# Designing a minibinder against a DUF3467 protein

An isoleucine stands out from a strand of the target, a DUF3467 domain-containing protein from Alphaproteobacteria, offering both a backbone for hydrogen bonding and a greasy side chain. The starting 93-residue minibinder uses both. All structures and binding outcomes here are computed, not measured.

Target sequence: MSEQDQPTNTPEGVTIVIDPDCRDVFVDGVIGATVRDGIVRLNLVNIRPSLDGSDQEHAVVSRLILSRSAVRNLHNALGQVMGRLTRDGDRARPPEAGPSAGNA

Starting binder: LKGLLIIISADDSEDAVIWFIDFELFGPSPSGIDYVEESAEEFRRSLGGGRATVTMKDLDTGEEEVERMTREQLREFIRELRRELERLRRERR

Predicted complex (target, then binder):
Amino acid sequence: MSEQDQPTNTPEGVTIVIDPDCRDVFVDGVIGATVRDGIVRLNLVNIRPSLDGSDQEHAVVSRLILSRSAVRNLHNALGQVMGRLTRDGDRARPPEAGPSAGNA
Amino acid sequence: LKGLLIIISADDSEDAVIWFIDFELFGPSPSGIDYVEESAEEFRRSLGGGRATVTMKDLDTGEEEVERMTREQLREFIRELRRELERLRRERR
Repeated sequence: MSEQDQPTNTPEGVTIVIDPDCRDVFVDGVIGATVRDGIVRLNLVNIRPSLDGSDQEHAVVSRLILSRSAVRNLHNALGQVMGRLTRDGDRARPPEAGPSAGNA
Repeated sequence: LKGLLIIISADDSEDAVIWFIDFELFGPSPSGIDYVEESAEEFRRSLGGGRATVTMKDLDTGEEEVERMTREQLREFIRELRRELERLRRERR
């Protein structure tokens, strides 16, 4: 009952389920956020031509509602991705193993 | 160039509204300016009798301007903010 075709000895381990209603959302950026009673709402936007084609518009395509701990988790995850996309290592510490272990 | 970070925060709670205006990628568009004005006005109406602190930060230089405002002073600030965003939009184009 608890361990069907999962690894034999992890019936209560971490299981990743993809919600059948999960949808992809293309995001160009974040236009704003609100904080209220410890809850954060991020407004994620897509940039597209206006209806008459004369200008650009920001379309709010998704809003993320996050607890404080979820904000911290998201921040850390994005930081890891950012390091791989641009430059990693230079910001955090020197090439040496320890940050304060006698400089070479 | 970089962008502008604008925060209006309530002085008596953790409530705030924050905008990230990126002048390099999408600048202040008409719909973006409308969004800022409408969300700022909604926040202003929610303040009750409290005061707010407005922070404006130039994301390129890191320079900050901070000013405390009443609910009524925010009304005028929002009008000025809209005019400034429209001016910046015209300079970008």

The binder's second strand pairs with the target's backbone at that isoleucine, Ile31, and at Ala33 and Val35. A binder loop and helix meet target Ile47, Asp55 and His58. Each candidate alters the running best, initially this starting binder, and its changes carry forward only if it replaces that design.

## The paired strands

Binder Glu14 forms a salt bridge with target Arg68, binder Phe20 rests against target Val30 and Gly32, and binder Leu25 grazes target Ile47. What do E14Y, F20I and L25Y do to binding?

They are predicted to weaken it. Binder Tyr25 gains contacts with target Ile47 and His58, but the salt bridge and the contact with target Gly32 disappear, probably outweighing that gain.

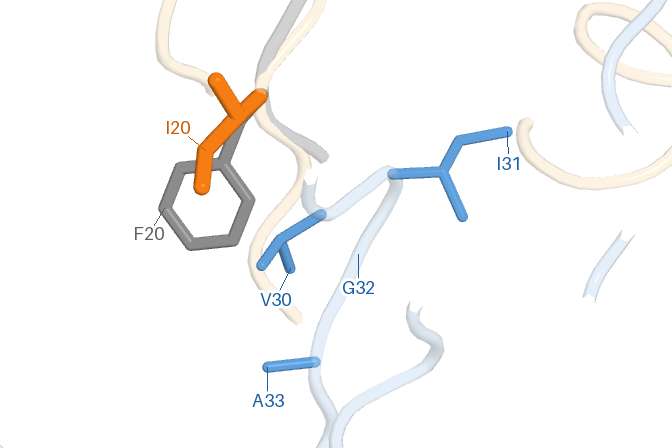
F20I is shown beside target Val30 to Ala33, with the old side chain gray, the new one orange and target residues blue. Throughout, dashed lines are the polar contacts of just the one model drawn; the text follows the consensus of the predictions, so the two can differ.

Binder Ser31 hydrogen-bonds to the backbone of target His58. Is binding diminished when S31T joins E14H and F20Y?

Yes, predicted binding falls. Threonine keeps that bond, but histidine loses the salt bridge, and tyrosine holds only the backbone bond to target Ile31. Its hydroxyl may suit this nonpolar patch poorly.

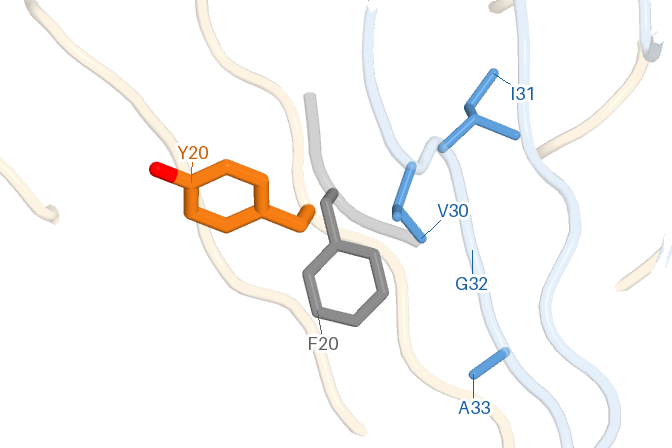
F20Y is shown beside target Val30 to Ala33.

## Around the binder's helices

Binder Gly32 lightly touches target Ile31 and His58, while binder Ser9 and Thr70 make no lasting contact. Do S9E, G32L and T70D hurt or help?

They hurt predicted binding, although leucine settles against target Ile31. The contacts do not explain the loss.

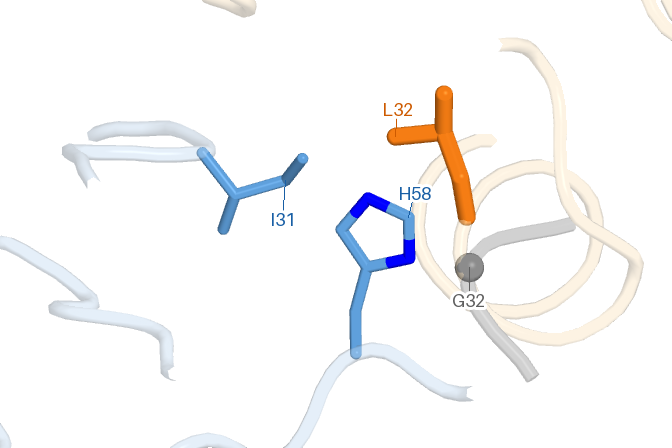
G32L appears with target Ile31 and His58.

Binder Phe26 lies against target Ile47 and His58, binder Arg89 pairs with target Asp55, and binder Arg93 has no stable target partner. Do F26T, R89K and R93Y leave affinity intact?

Yes, computed affinity holds. Threonine keeps both loop contacts, and a hydrogen bond from binder Tyr93 to target Asp55 may offset the lost salt bridge.

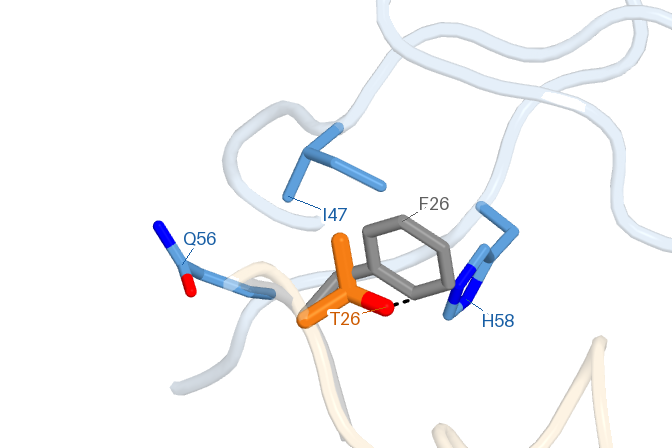
F26T appears with target Ile47, Gln56 and His58.

Binder Ala10 lies outside the interface, and binder Gly32 still only skims the target. Are A10R and G32L likely to strengthen binding?

No, they are predicted to be neutral, even though leucine now leans on target Ile31 and His58. Added contact does not guarantee a gain.

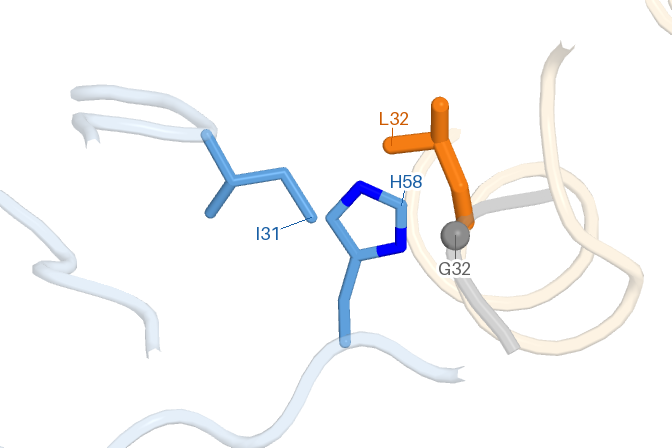
G32L is drawn beside target Ile31 and His58.

## Where strand and helix meet the target

Binder Trp19 brushes target Ile31 and Gly32, and binder Pro30 sits against target Asp55. Do W19F and P30K strengthen binding?

Yes, predicted binding improves, and this becomes the running best. Phenylalanine touches as lightly as tryptophan did and lysine finds no steady partner, but binder Phe20 now also presses against target Ile31. A smaller neighbor may let it settle, though neither change is tested alone.

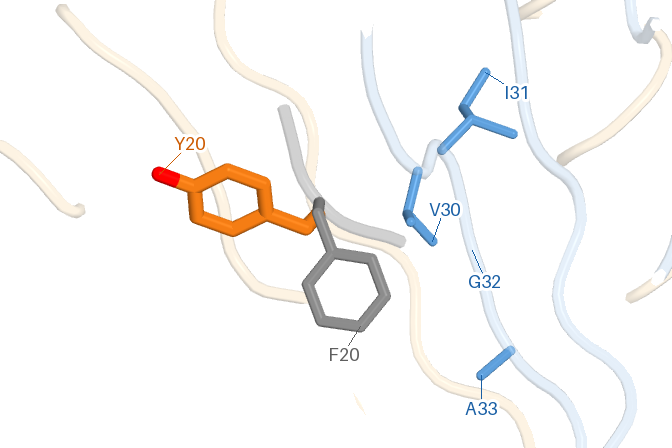
F20Y is drawn beside target Val30 to Ala33.

That comparison with the starting binder has a counterpart that comes just before it in the run, while the starting binder is still the running best. There, binder Ala16 pairs its backbone with target Val35, and binder Phe20 covers target Val30 and Gly32. What do A16G and F20Y do to binding?

They weaken predicted binding, and the binder cannot be placed reliably, so its contacts are unknown. Flexible glycine may loosen the strand. The run moves on with W19F and P30K.

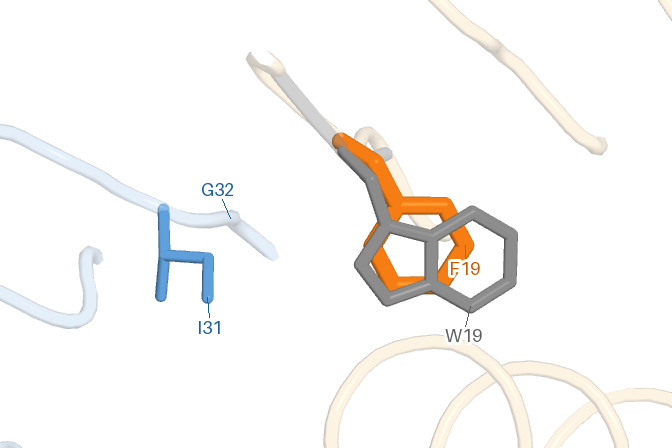
W19F is drawn beside target Ile31 and Gly32.

Binder Ile21 has no lasting target contact, and binder Gly32 only grazes target Ile31 and His58. Is binding diminished by I21L and G32L?

No, predicted binding is enhanced, and both changes carry forward. Binder Leu32 nestles against those two target residues, while binder Leu21 makes no steady contact. Burying nonpolar surface plausibly helps, but earlier candidates with G32L show no gain, so any benefit seems to depend on the accompanying changes.

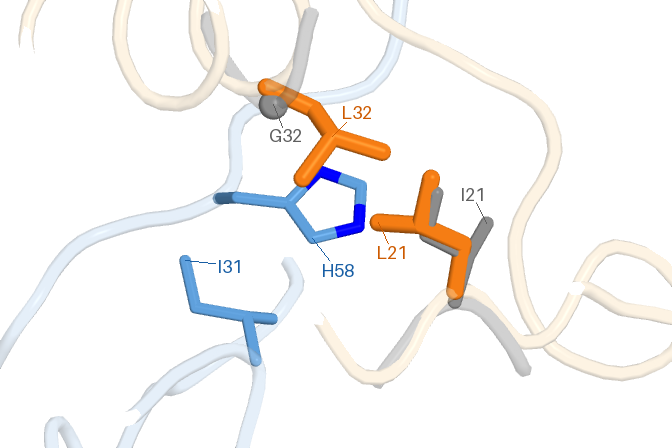
G32L and I21L appear with target Ile31 and His58.

## The outer surface and the loops

Binder Ser9, Glu65 and Gln73 all lack stable target contacts. Do S9Q, E65T and Q73E hurt or help?

Neither, by prediction. The replacements also stay out of the interface.

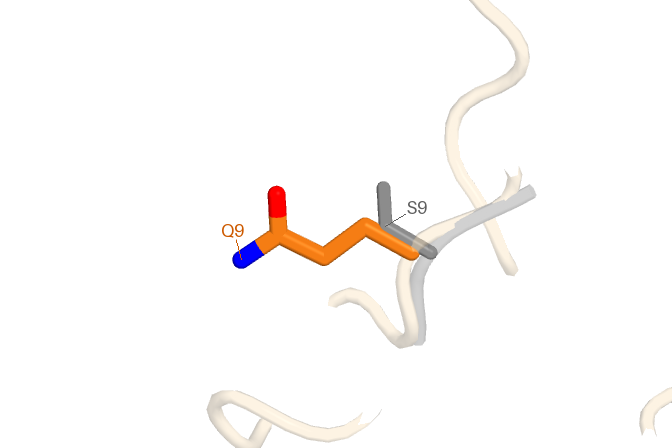
S9Q is shown with no target residue close enough to draw.

Binder Phe26 rests on target Ile47, and binder Leu32 on target Ile31 and His58. Do F26Y and L32V leave affinity intact?

Yes, modelled affinity is about the same. Tyrosine shifts to target Gln56, and valine keeps both of leucine's partners, suggesting that a smaller nonpolar side chain can serve.

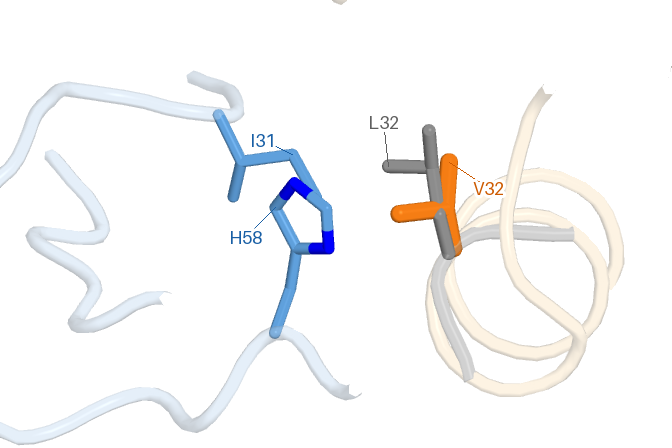
L32V appears with target Ile31 and His58.

Binder Asp15 lies against target Arg36 and hydrogen-bonds to the backbone of target Asp37, close to that residue's negative charge. Binder Ser31 and Arg89 hold target His58 and Asp55. Are D15N, S31E and R89L likely to strengthen binding?

No, predicted binding is far weaker. Asparagine preserves aspartate's contacts without the repulsion, so the likelier causes are the lost serine hydrogen bond and arginine salt bridge.

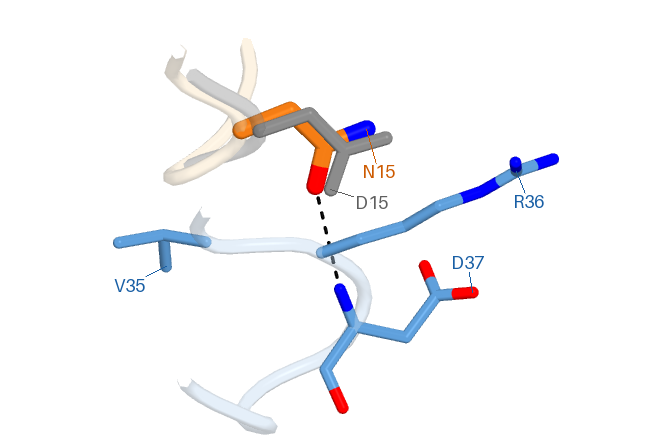
D15N appears with target Val35, Arg36 and Asp37.

Binder Leu25, Pro28 and Glu84 have no steady hold on the target. Do L25R, P28V and E84L strengthen binding?

Yes, computed binding improves, giving a new running best. Arginine only brushes target Asp28, valine skims target Asp55 and His58, and leucine stays clear. However, binder Phe26 gains contacts with target Asp28 and Gly29 and a backbone hydrogen bond to target His58, suggesting a better seated loop.

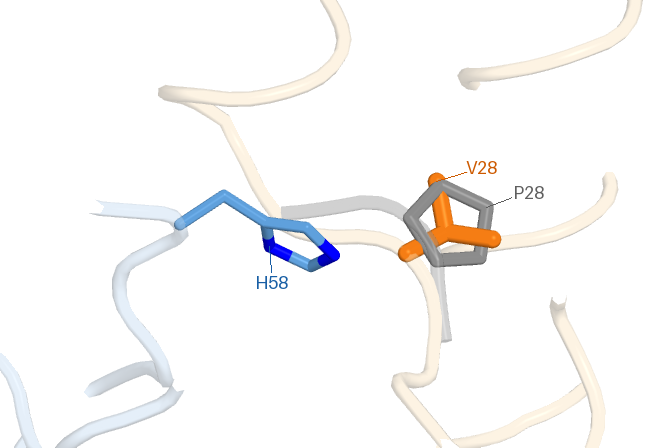
P28V is drawn beside target His58.

## The binder's second strand and its surroundings

Binder Asp15 contacts target Arg36 and Asp37, binder Phe20 covers target Val30 through Gly32, and the backbone of binder Lys30 bonds to target Asp55. What do D15E, F20Y and K30Y do to binding?

They weaken predicted binding. The hydrogen bonds to both target aspartates vanish, as does the ring's packing. New contacts with target Ala33 and Val35 apparently cannot compensate.

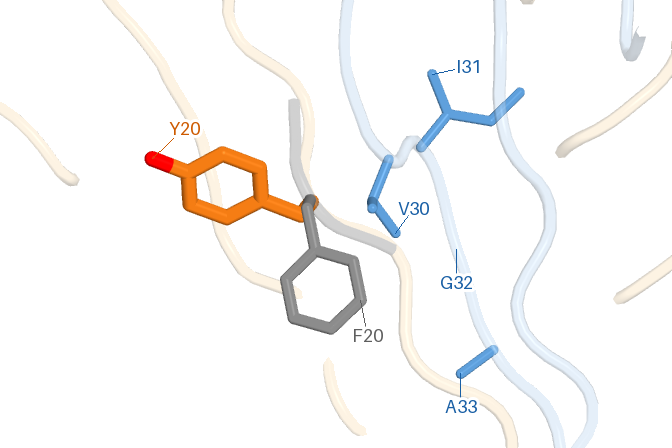
F20Y appears with target Val30 to Ala33.

Binder Ala16 and Phe20 pair with the backbone of target Val35 and Ile31. Is binding diminished by A16N and F20T?

Yes, predicted binding drops sharply. Both backbone bonds survive and asparagine adds contact with target Val35, but threonine loses the ring's packing, and binder Phe26 loses its contact with target Gly29 and its bond to target His58. Strand pairing alone seems insufficient.

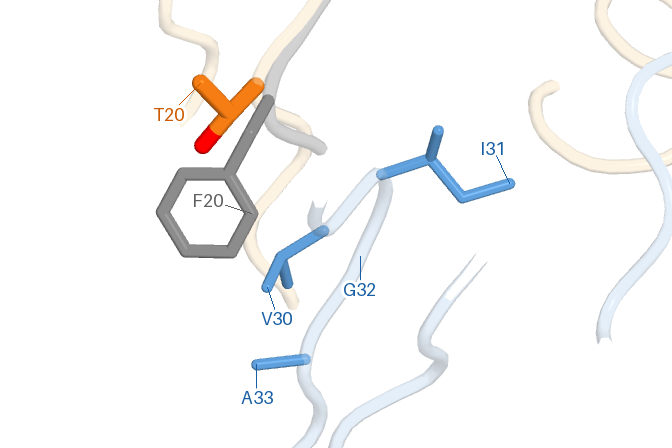
F20T appears with target Val30 to Ala33.

With binder Phe20 lying across the target strand and binder Ser31 bonded to target His58, do F20Y and S31Y hurt or help?

They hurt predicted binding badly. Binder Tyr20 again keeps only its backbone bond, while binder Tyr31 trades serine's hydrogen bond for contact with target Glu57. It is probably too long to place its hydroxyl where serine does.

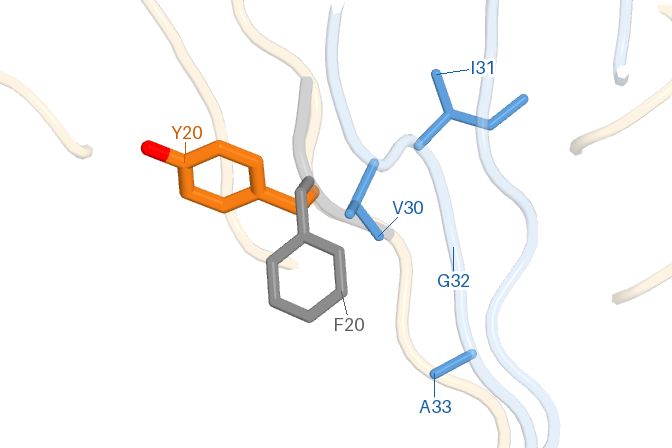
F20Y is shown against target Val30 to Ala33.

Binder Asp15 bonds to target Asp37, and binder Phe26 touches target Asp28, Gly29, Ile47 and His58. Do D15L and F26Y leave affinity intact?

No, expected affinity drops. Leucine stays against target Arg36 but loses the hydrogen bond. Tyrosine bonds to the backbone of target Asp28 but no longer lies snugly on target Gly29 or His58. Either loss could matter, despite added contacts with target Val35 and Gly38.

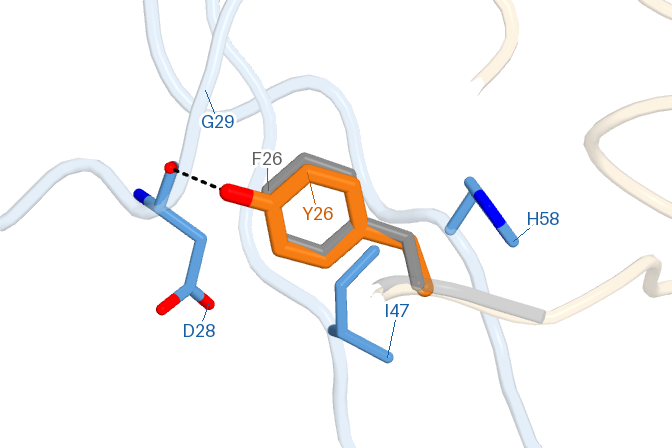
F26Y appears with target Asp28, Gly29, Ile47 and His58.

Binder Asp15 sits beside target Arg36, and binder Phe20 over target Val30 through Gly32. Are D15R and F20Q likely to strengthen binding?

No, predicted binding is much weaker. Arginine brings a like charge next to target Arg36, glutamine loses the ring's packing, and binder Phe26 loosens. Repulsion and lost burial probably both contribute.

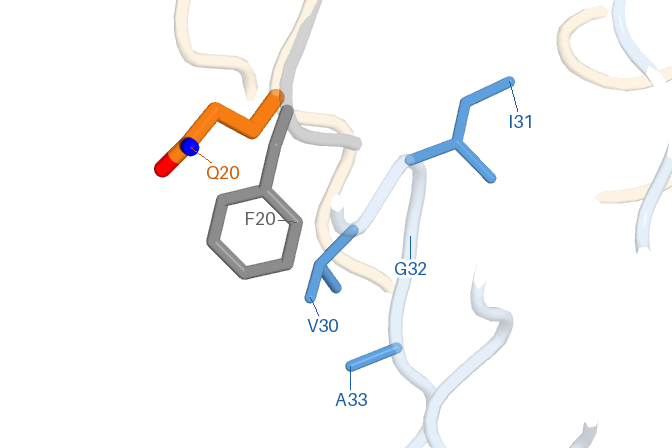
F20Q appears with target Val30 to Ala33.

Binder Met56 and Gln73 lie outside the interface. Do M56V and Q73E strengthen binding?

No, predicted binding stays about the same, and neither replacement engages the target.

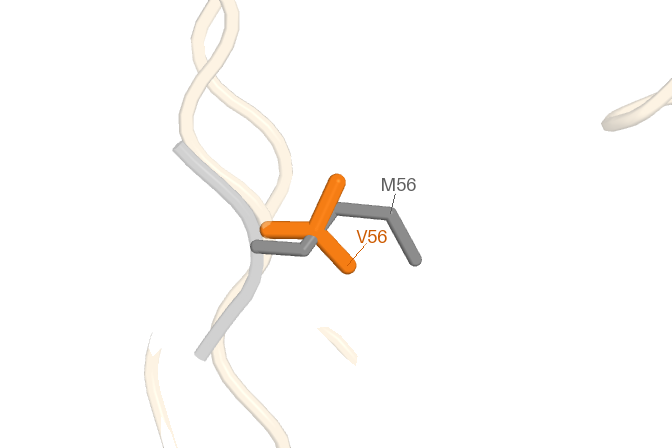
M56V is shown with no target residue close enough to draw.

Binder Asp15 holds target Arg36 and Asp37, binder Phe20 grips the target strand, and binder Leu21 now grazes target Ile31. What do D15Q, F20S and L21Y do to binding?

They greatly weaken predicted binding. Glutamine and serine make only glancing contacts, tyrosine makes no stable one, and even the backbone bond to target Ile31 goes. The strand probably loosens, although binder Glu14 gains a bond to target Gly38.

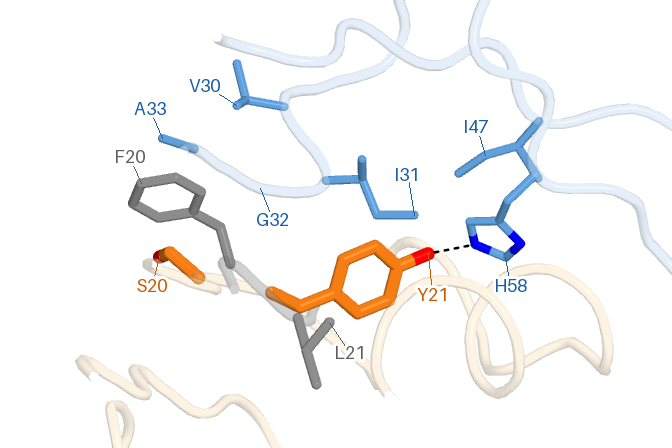
F20S and L21Y appear with target Val30 to Ala33, Ile47 and His58.

## What this target wants

The overall best carries W19F, I21L, L25R, P28V, P30K, G32L and E84L. It is predicted to bind far better than the start, with a confidently modelled interface.

Final binder: LKGLLIIISADDSEDAVIFFLDFERFGVSKSLIDYVEESAEEFRRSLGGGRATVTMKDLDTGEEEVERMTREQLREFIRELRRLLERLRRERR

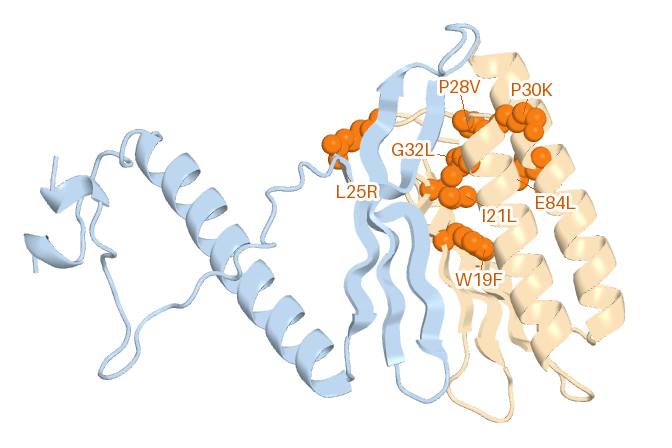
The whole complex shows the target in pale blue, the binder in pale orange and the changed side chains as orange spheres.

The predictions favor a binder strand whose positions 16, 18 and 20 pair with target Val35, Ala33 and Ile31, with phenylalanine at 20 covering target Val30 through Gly32. Every candidate replacing that ring fares worse, even with tyrosine, though always alongside other changes.

They also favor keeping binder Asp15 beside target Arg36, a small hydrogen-bond donor at binder position 31 for target His58, and the salt bridges from binder Glu14 and Arg89 to target Arg68 and Asp55, although the latter seems replaceable. Leucine or valine suits binder position 32, joining binder Tyr35 against target Ile31. Binder position 26 appears tolerant at first, but phenylalanine is the safer choice once its loop is seated.

The predictions argue against small or polar side chains at binder position 20, bulky or charged ones at 31, and positive charge facing target Arg36. The gains come from changing the neighbors of the main contacts while leaving those contacts in place.